Mutations in a minibinder against an S-adenosylmethionine decarboxylase-like protein

The target is an S-adenosylmethionine decarboxylase-like protein.

Target sequence: MEPSMNYWGKHLLIDAKAACPFRTTDKQHIRAFVTELLGTIEMVPLAPLWIEYCDTNDPAKVGISYVQVLQDSHSSAHFCDVTGDFYFDCFSCKDFDVEVVENLLVDWFNPESFHATVVFRDAENITKSTSYMVDVKY

Starting binder sequence: HKQMDLTIIKPVGDGMSPEELARIKARLAKHGVDYDEIEFDEPGEWEIHVSEDEDGDTIVKTRPKKN

All structures and binding outcomes here are computed predictions, and none is a laboratory measurement.

Step 1. What happens on mutating arginine 27 to lysine, in the helix of the starting binder? Result: The mutation is predicted to destabilize the complex greatly, so the starting design remains the current lead. Arg27 rests against the target's Glu99 and Val134 and forms salt bridges with Glu99 and Glu102. The lysine variant cannot be placed reliably on the target. Since lysine keeps the positive charge, the site probably also depends on arginine's longer reach or its broad, hydrogen-bonding guanidinium group.

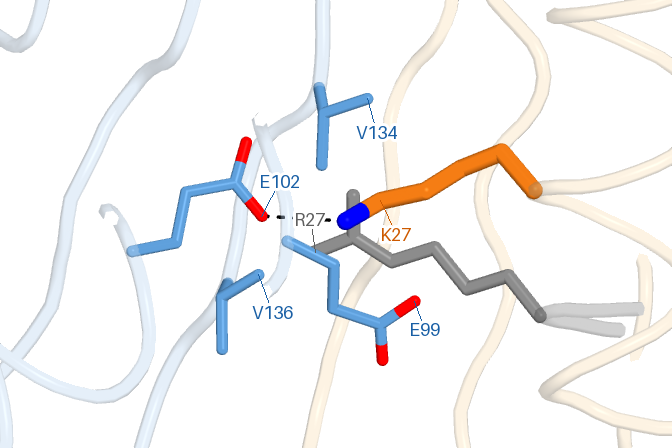
Arginine 27 to lysine, with the old side chain in gray, the new one in orange, and target Glu99, Glu102, Val134 and Val136 in blue. Each close-up shows one of several predicted models, with close polar atoms joined by dashes; the text counts only contacts that most of the models share.

Step 2. How does the binder fare with arginine 27 to phenylalanine? Result: It ranks far worse than the current lead, and its position on the target is uncertain. An aromatic ring could in principle cover the target's Val134, but it has no charge to offer Glu99 and Glu102, which likely matters.

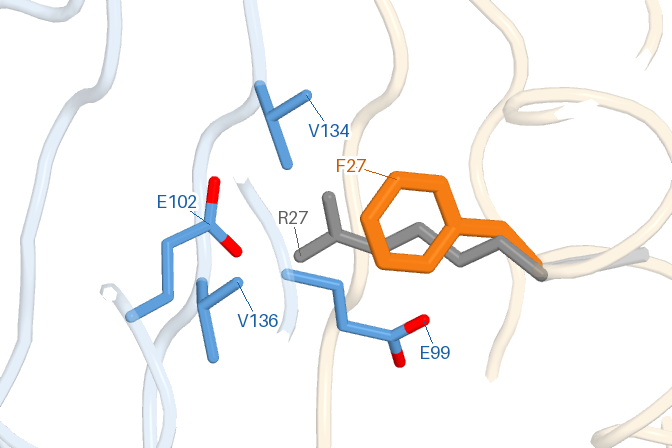
Arginine 27 to phenylalanine, overlaid on the lead's pose, with target Glu99, Glu102, Val134 and Val136.

Step 3. What does glycine 15 to glutamine do in the loop before the binder's helix? Result: The calculation disfavors it. Gly15 only grazes the target's Thr130, whereas glutamine lies against Lys128 and Thr130, and binder Met16 gains contact with target Phe120. Farther away, however, binder Met4 leaves target Tyr138, and binder Asp5 loses its backbone hydrogen bond to target Lys137. These losses may outweigh the local gains.

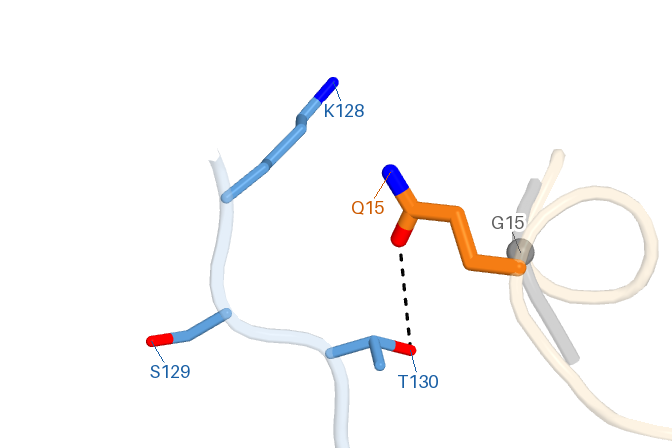
Glycine 15 to glutamine, beside target Lys128, Ser129 and Thr130.

Step 4. Back in the helix, what follows from arginine 27 to asparagine? Result: This mutation is strongly disfavored, and no dependable bound arrangement emerges. Asparagine can form hydrogen bonds, but it is short and neutral, so it presumably cannot replace the salt bridges to the target's Glu99 and Glu102.

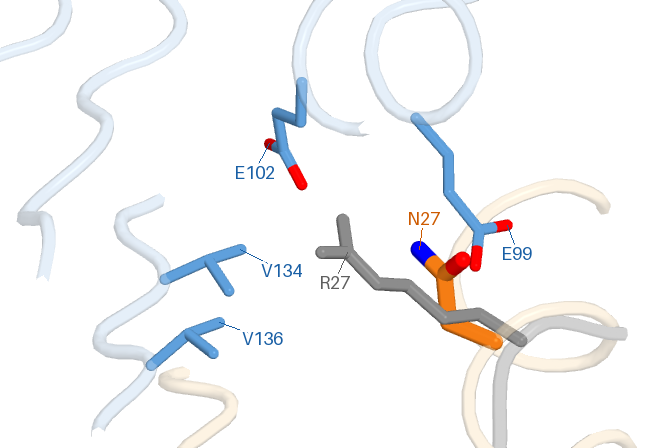
Arginine 27 to asparagine, overlaid on the lead's pose, with target Glu99, Glu102, Val134 and Val136.

Step 5. Where does arginine 27 to tyrosine rank? Result: It ranks far worse than the current lead. Tyrosine combines a large ring with a hydrogen-bonding hydroxyl, yet lacks the charge that complements the target's glutamates. That explanation rests on arginine's contacts, because the variant's own placement is unreliable.

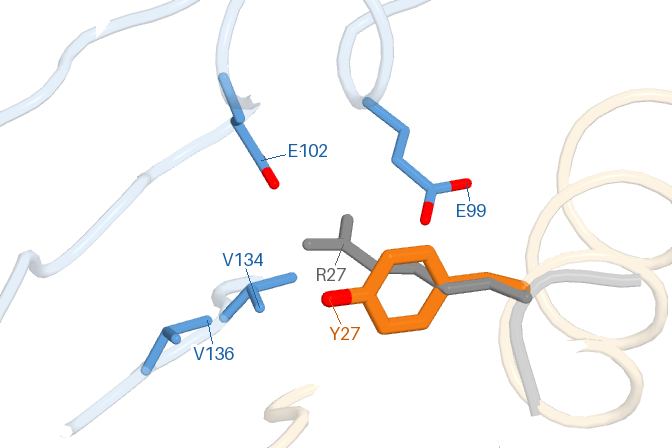
Arginine 27 to tyrosine, overlaid on the lead's pose, with target Glu99, Glu102, Val134 and Val136.

Step 6. Earlier in the same helix, what is the effect of glutamate 20 to leucine? Result: Leucine is predicted to destabilize the complex. Glu20 forms a salt bridge with the target's Lys10, sits against Phe120 and Tyr132, and hydrogen-bonds to Tyr132, though it also lies near the like-charged Asp95. The variant has no trustworthy pose, but losing the polar interactions seems to cost more than any relief from repulsion returns.

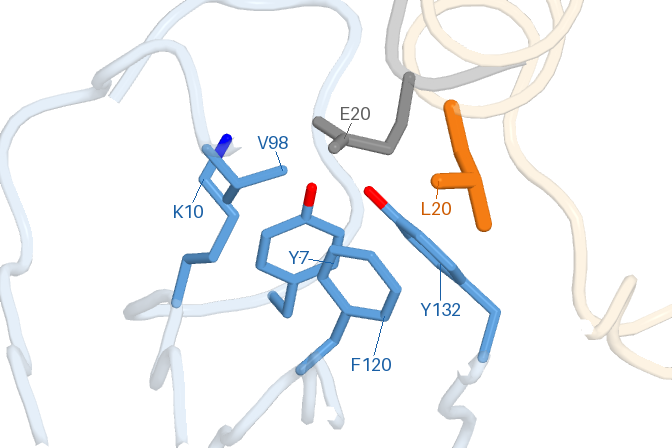
Glutamate 20 to leucine, overlaid on the lead's pose, near target Tyr7, Lys10, Phe120 and Tyr132.

Step 7. How does glutamate 20 to methionine compare with the current lead? Result: It ranks far worse, with the binding geometry unresolved. A flexible, nonpolar chain might suit the target's Phe120 and Tyr132 rings, but it cannot pair with the charge of target Lys10, a plausible source of the penalty.

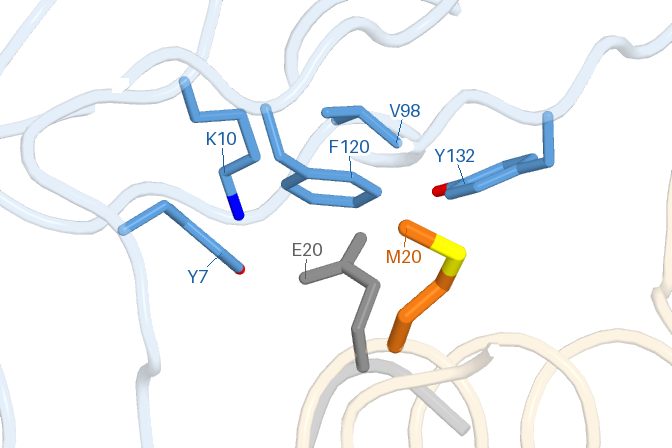
Glutamate 20 to methionine, overlaid on the lead's pose, near target Tyr7, Lys10, Phe120 and Tyr132.

Step 8. One helical turn along, what comes of isoleucine 24 to glutamate? Result: A large destabilization is predicted. Ile24 makes a hydrophobic contact with the target's Tyr132, and the glutamate variant finds no convincing position. Pressing a carboxylate against that ring would probably strip it of water without supplying a compensating charge.

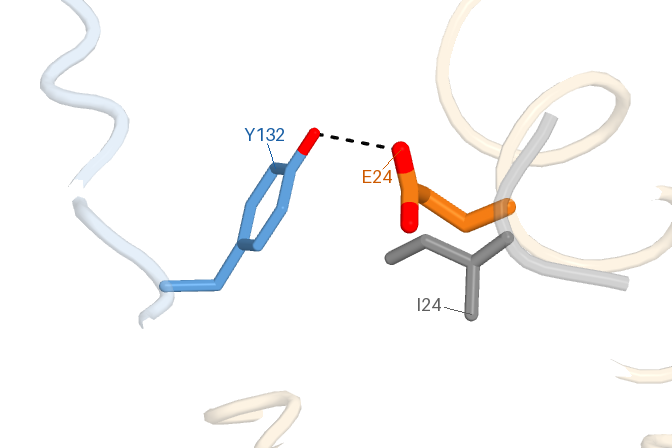
Isoleucine 24 to glutamate, beside target Tyr132.

Step 9. What does the calculation make of glutamate 20 to histidine? Result: It strongly disfavors the mutation and leaves the binder's placement in doubt. Histidine is polar, but its rigid, mostly neutral ring seems a poor substitute for a carboxylate reaching toward the target's Lys10.

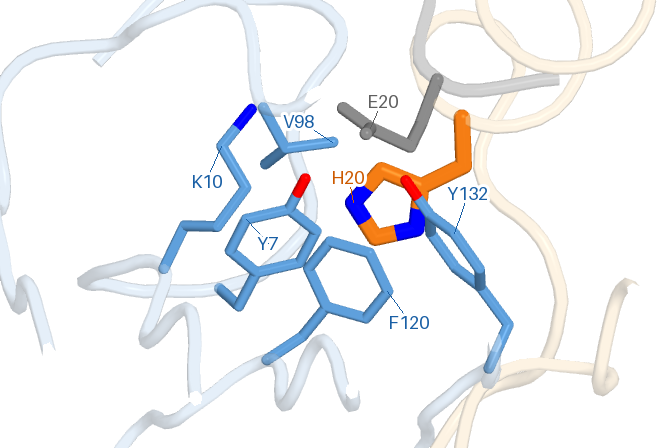
Glutamate 20 to histidine, overlaid on the lead's pose, near target Tyr7, Lys10, Phe120 and Tyr132.

Step 10. In the binder's first strand, what happens with isoleucine 8 to alanine? Result: The design ranks far worse. Ile8 has only marginal contact with the target's Met133 and Val134, and the alanine variant yields no reliable complex, so direct contacts do not explain the drop. The larger, branched side chain may support the strand or the binder's own fold.

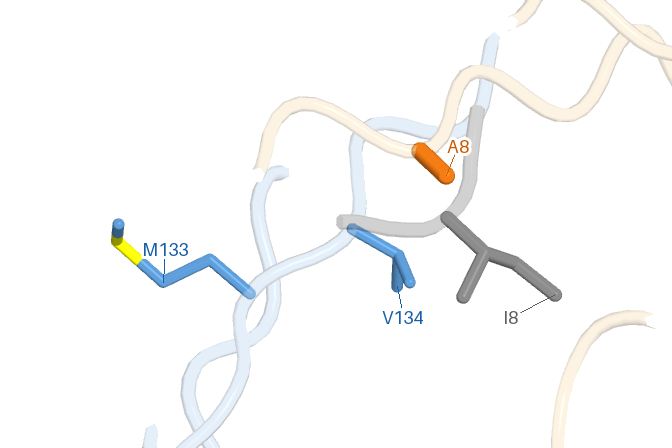
Isoleucine 8 to alanine, beside target Met133 and Val134.

Step 11. How does the design respond to arginine 27 to valine in the helix? Result: The predicted complex is much less stable, and its arrangement is uncertain. Valine is small and nonpolar, so it gives up arginine's salt bridges to the target's Glu99 and Glu102 and probably much of the packing too.

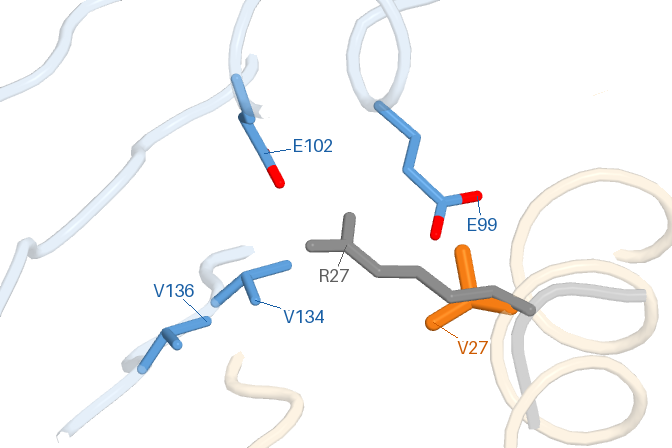
Arginine 27 to valine, overlaid on the lead's pose, with target Glu99, Glu102, Val134 and Val136.

Step 12. What follows from a charge reversal, glutamate 20 to lysine? Result: The reversal is heavily disfavored, with no credible bound position. A positive charge might be expected to suit the target's Asp95, but it would also face target Lys10, probably turning a salt bridge into a repulsion.

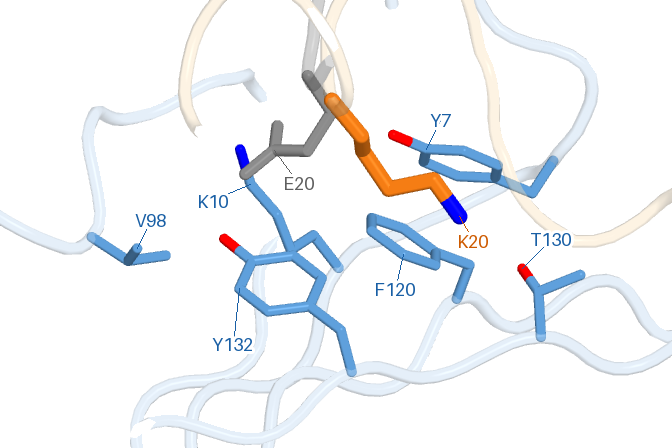
Glutamate 20 to lysine, overlaid on the lead's pose, near target Tyr7, Lys10, Phe120, Thr130 and Tyr132.

Step 13. Near the binder's N terminus, what does glutamine 3 to tryptophan do? Result: The ranking is about the same, and the mutation is not kept. Gln3 skims the target's Lys137 and Tyr138, while tryptophan settles against Tyr138. Binder Met16 and Glu19 gain contacts with target Phe120 and Pro3, respectively, but binder Met4 loses touch with target Val136. The gains and the loss may cancel.

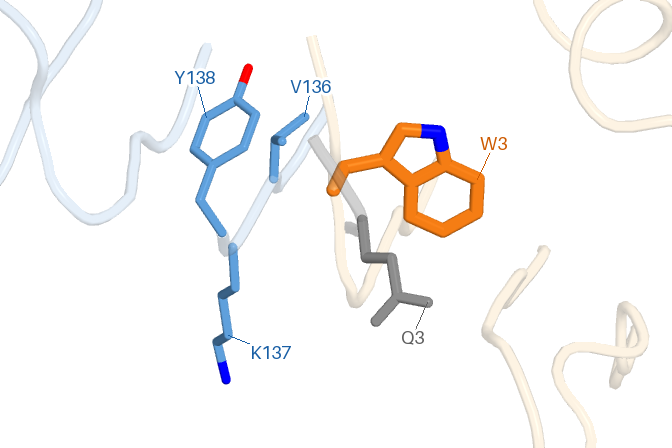
Glutamine 3 to tryptophan, beside target Val136, Lys137 and Tyr138.

Step 14. How does proline 11 to serine, in the binder's first strand, affect the design? Result: It ranks worse than the current lead. Pro11 only brushes the target's Ser131, and the serine variant cannot be positioned with assurance, so contacts say little. Proline's rigidity may help set the course of the following loop.

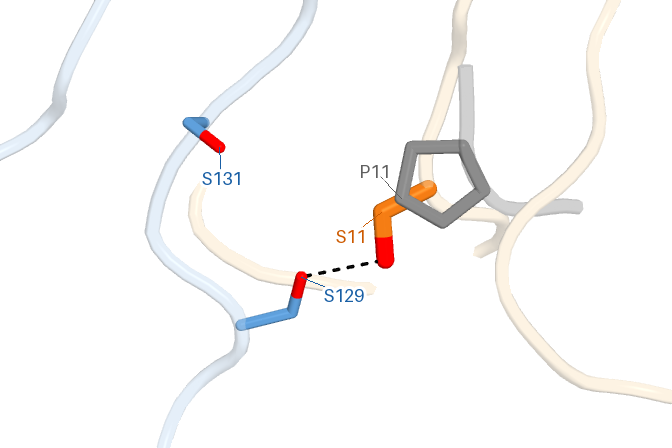
Proline 11 to serine, beside target Ser129 and Ser131.

Step 15. What is the outcome of glutamate 20 to valine in the helix? Result: Valine is disfavored, and the pose is again doubtful. Like every other replacement here, it removes the negative partner of the target's Lys10. Valine and leucine cost less than methionine, histidine and lysine, a difference the contacts leave unexplained.

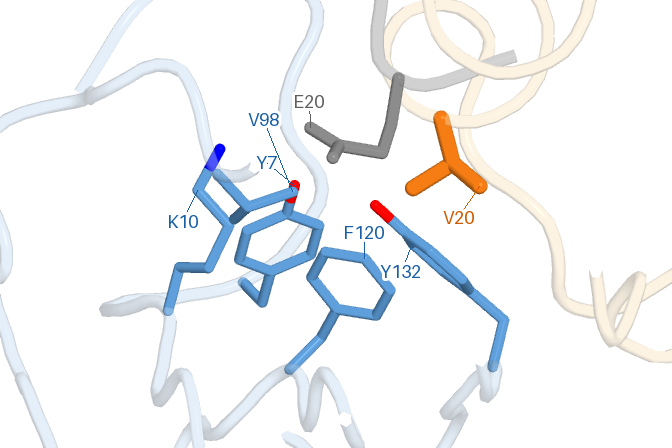
Glutamate 20 to valine, overlaid on the lead's pose, near target Tyr7, Lys10, Phe120 and Tyr132.

Step 16. What happens on mutating the binder's own lysine 10 to valine, in its first strand? Result: The mutation is predicted to stabilize the complex greatly, and this variant becomes the current lead. Both side chains make only glancing contact with the target's Tyr132, so new contacts do not account for the gain. Valine's branched side chain favors strand geometry and may steady the segment that pairs with the target's backbone.

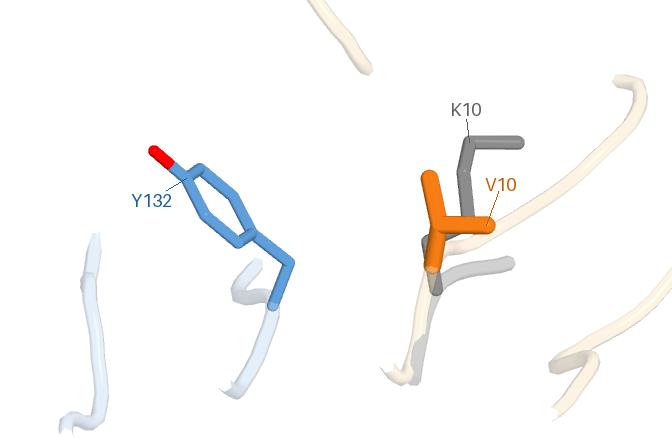
Binder lysine 10 to valine, beside target Tyr132.

Step 17. With Val10 in place, how does glutamate 19 to leucine fare in the helix? Result: It ranks roughly level with the current lead, which keeps its glutamate. Glu19 hydrogen-bonds to the target's Ser4, whereas leucine leans on Pro3. A polar contact appears to be exchanged for a nonpolar one of similar worth.

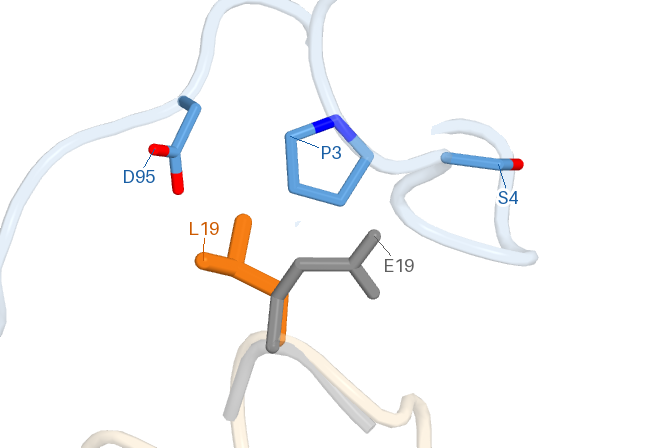
Glutamate 19 to leucine, beside target Pro3, Ser4 and Asp95.

Step 18. Next to Val10 in the strand, what does isoleucine 9 to threonine do? Result: The calculation favors it, and it joins Val10 in the current lead. Either residue lies against the target's Met133 and shares a backbone hydrogen bond with it. Elsewhere, binder Glu20 gains contact with target Tyr7. That contact may contribute, as may threonine's ability to keep a strand-friendly branched shape while being more comfortable in water.

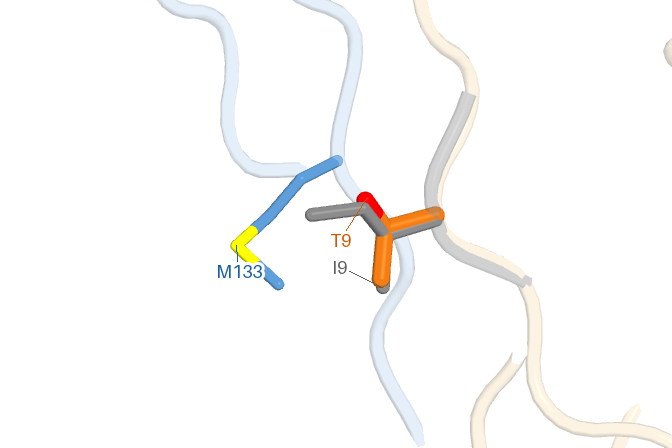
Isoleucine 9 to threonine, beside target Met133.

The best design overall carries lysine 10 to valine and isoleucine 9 to threonine. It ranks far better than the start, and its interface is predicted with confidence.

Final binder sequence: HKQMDLTITVPVGDGMSPEELARIKARLAKHGVDYDEIEFDEPGEWEIHVSEDEDGDTIVKTRPKKN

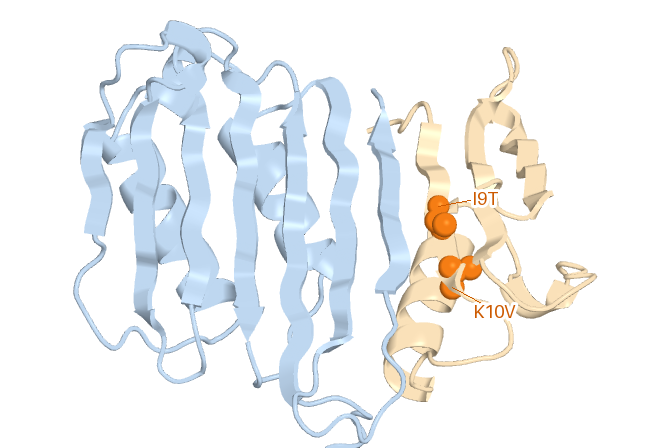
The whole final complex, with the target in pale blue, the binder in pale orange, and the mutated side chains Thr9 and Val10 as orange spheres.

Against this target, the predictions favor a binder that pairs a strand with the target's C-terminal strand and lays a helix alongside. Binder Asp5, Thr7 and Thr9 make backbone hydrogen bonds to target Lys137, Asp135 and Met133, respectively. Branched, strand-forming side chains are preferred at binder positions 8 to 10, as is proline at 11, even where they hardly meet the target.

In the helix, the predictions favor glutamate at 20 for the target's Lys10 and Tyr7, hydrophobic isoleucine at 24 for Tyr132, and arginine at 27 for Glu99 and Glu102. Binder Arg23 and Lys30 add modelled salt bridges to target Asp95 and Glu99, and binder Met16 covers target Phe120 and Tyr132, though these positions are never varied. Binder positions 3 and 19 each tolerate the one replacement tried.

The mutations to avoid, by these predictions, are replacing Arg27 (even with lysine), removing the carboxylate at 20, putting one at 24, trimming Ile8 to alanine, and exchanging Pro11 for serine or Gly15 for glutamine.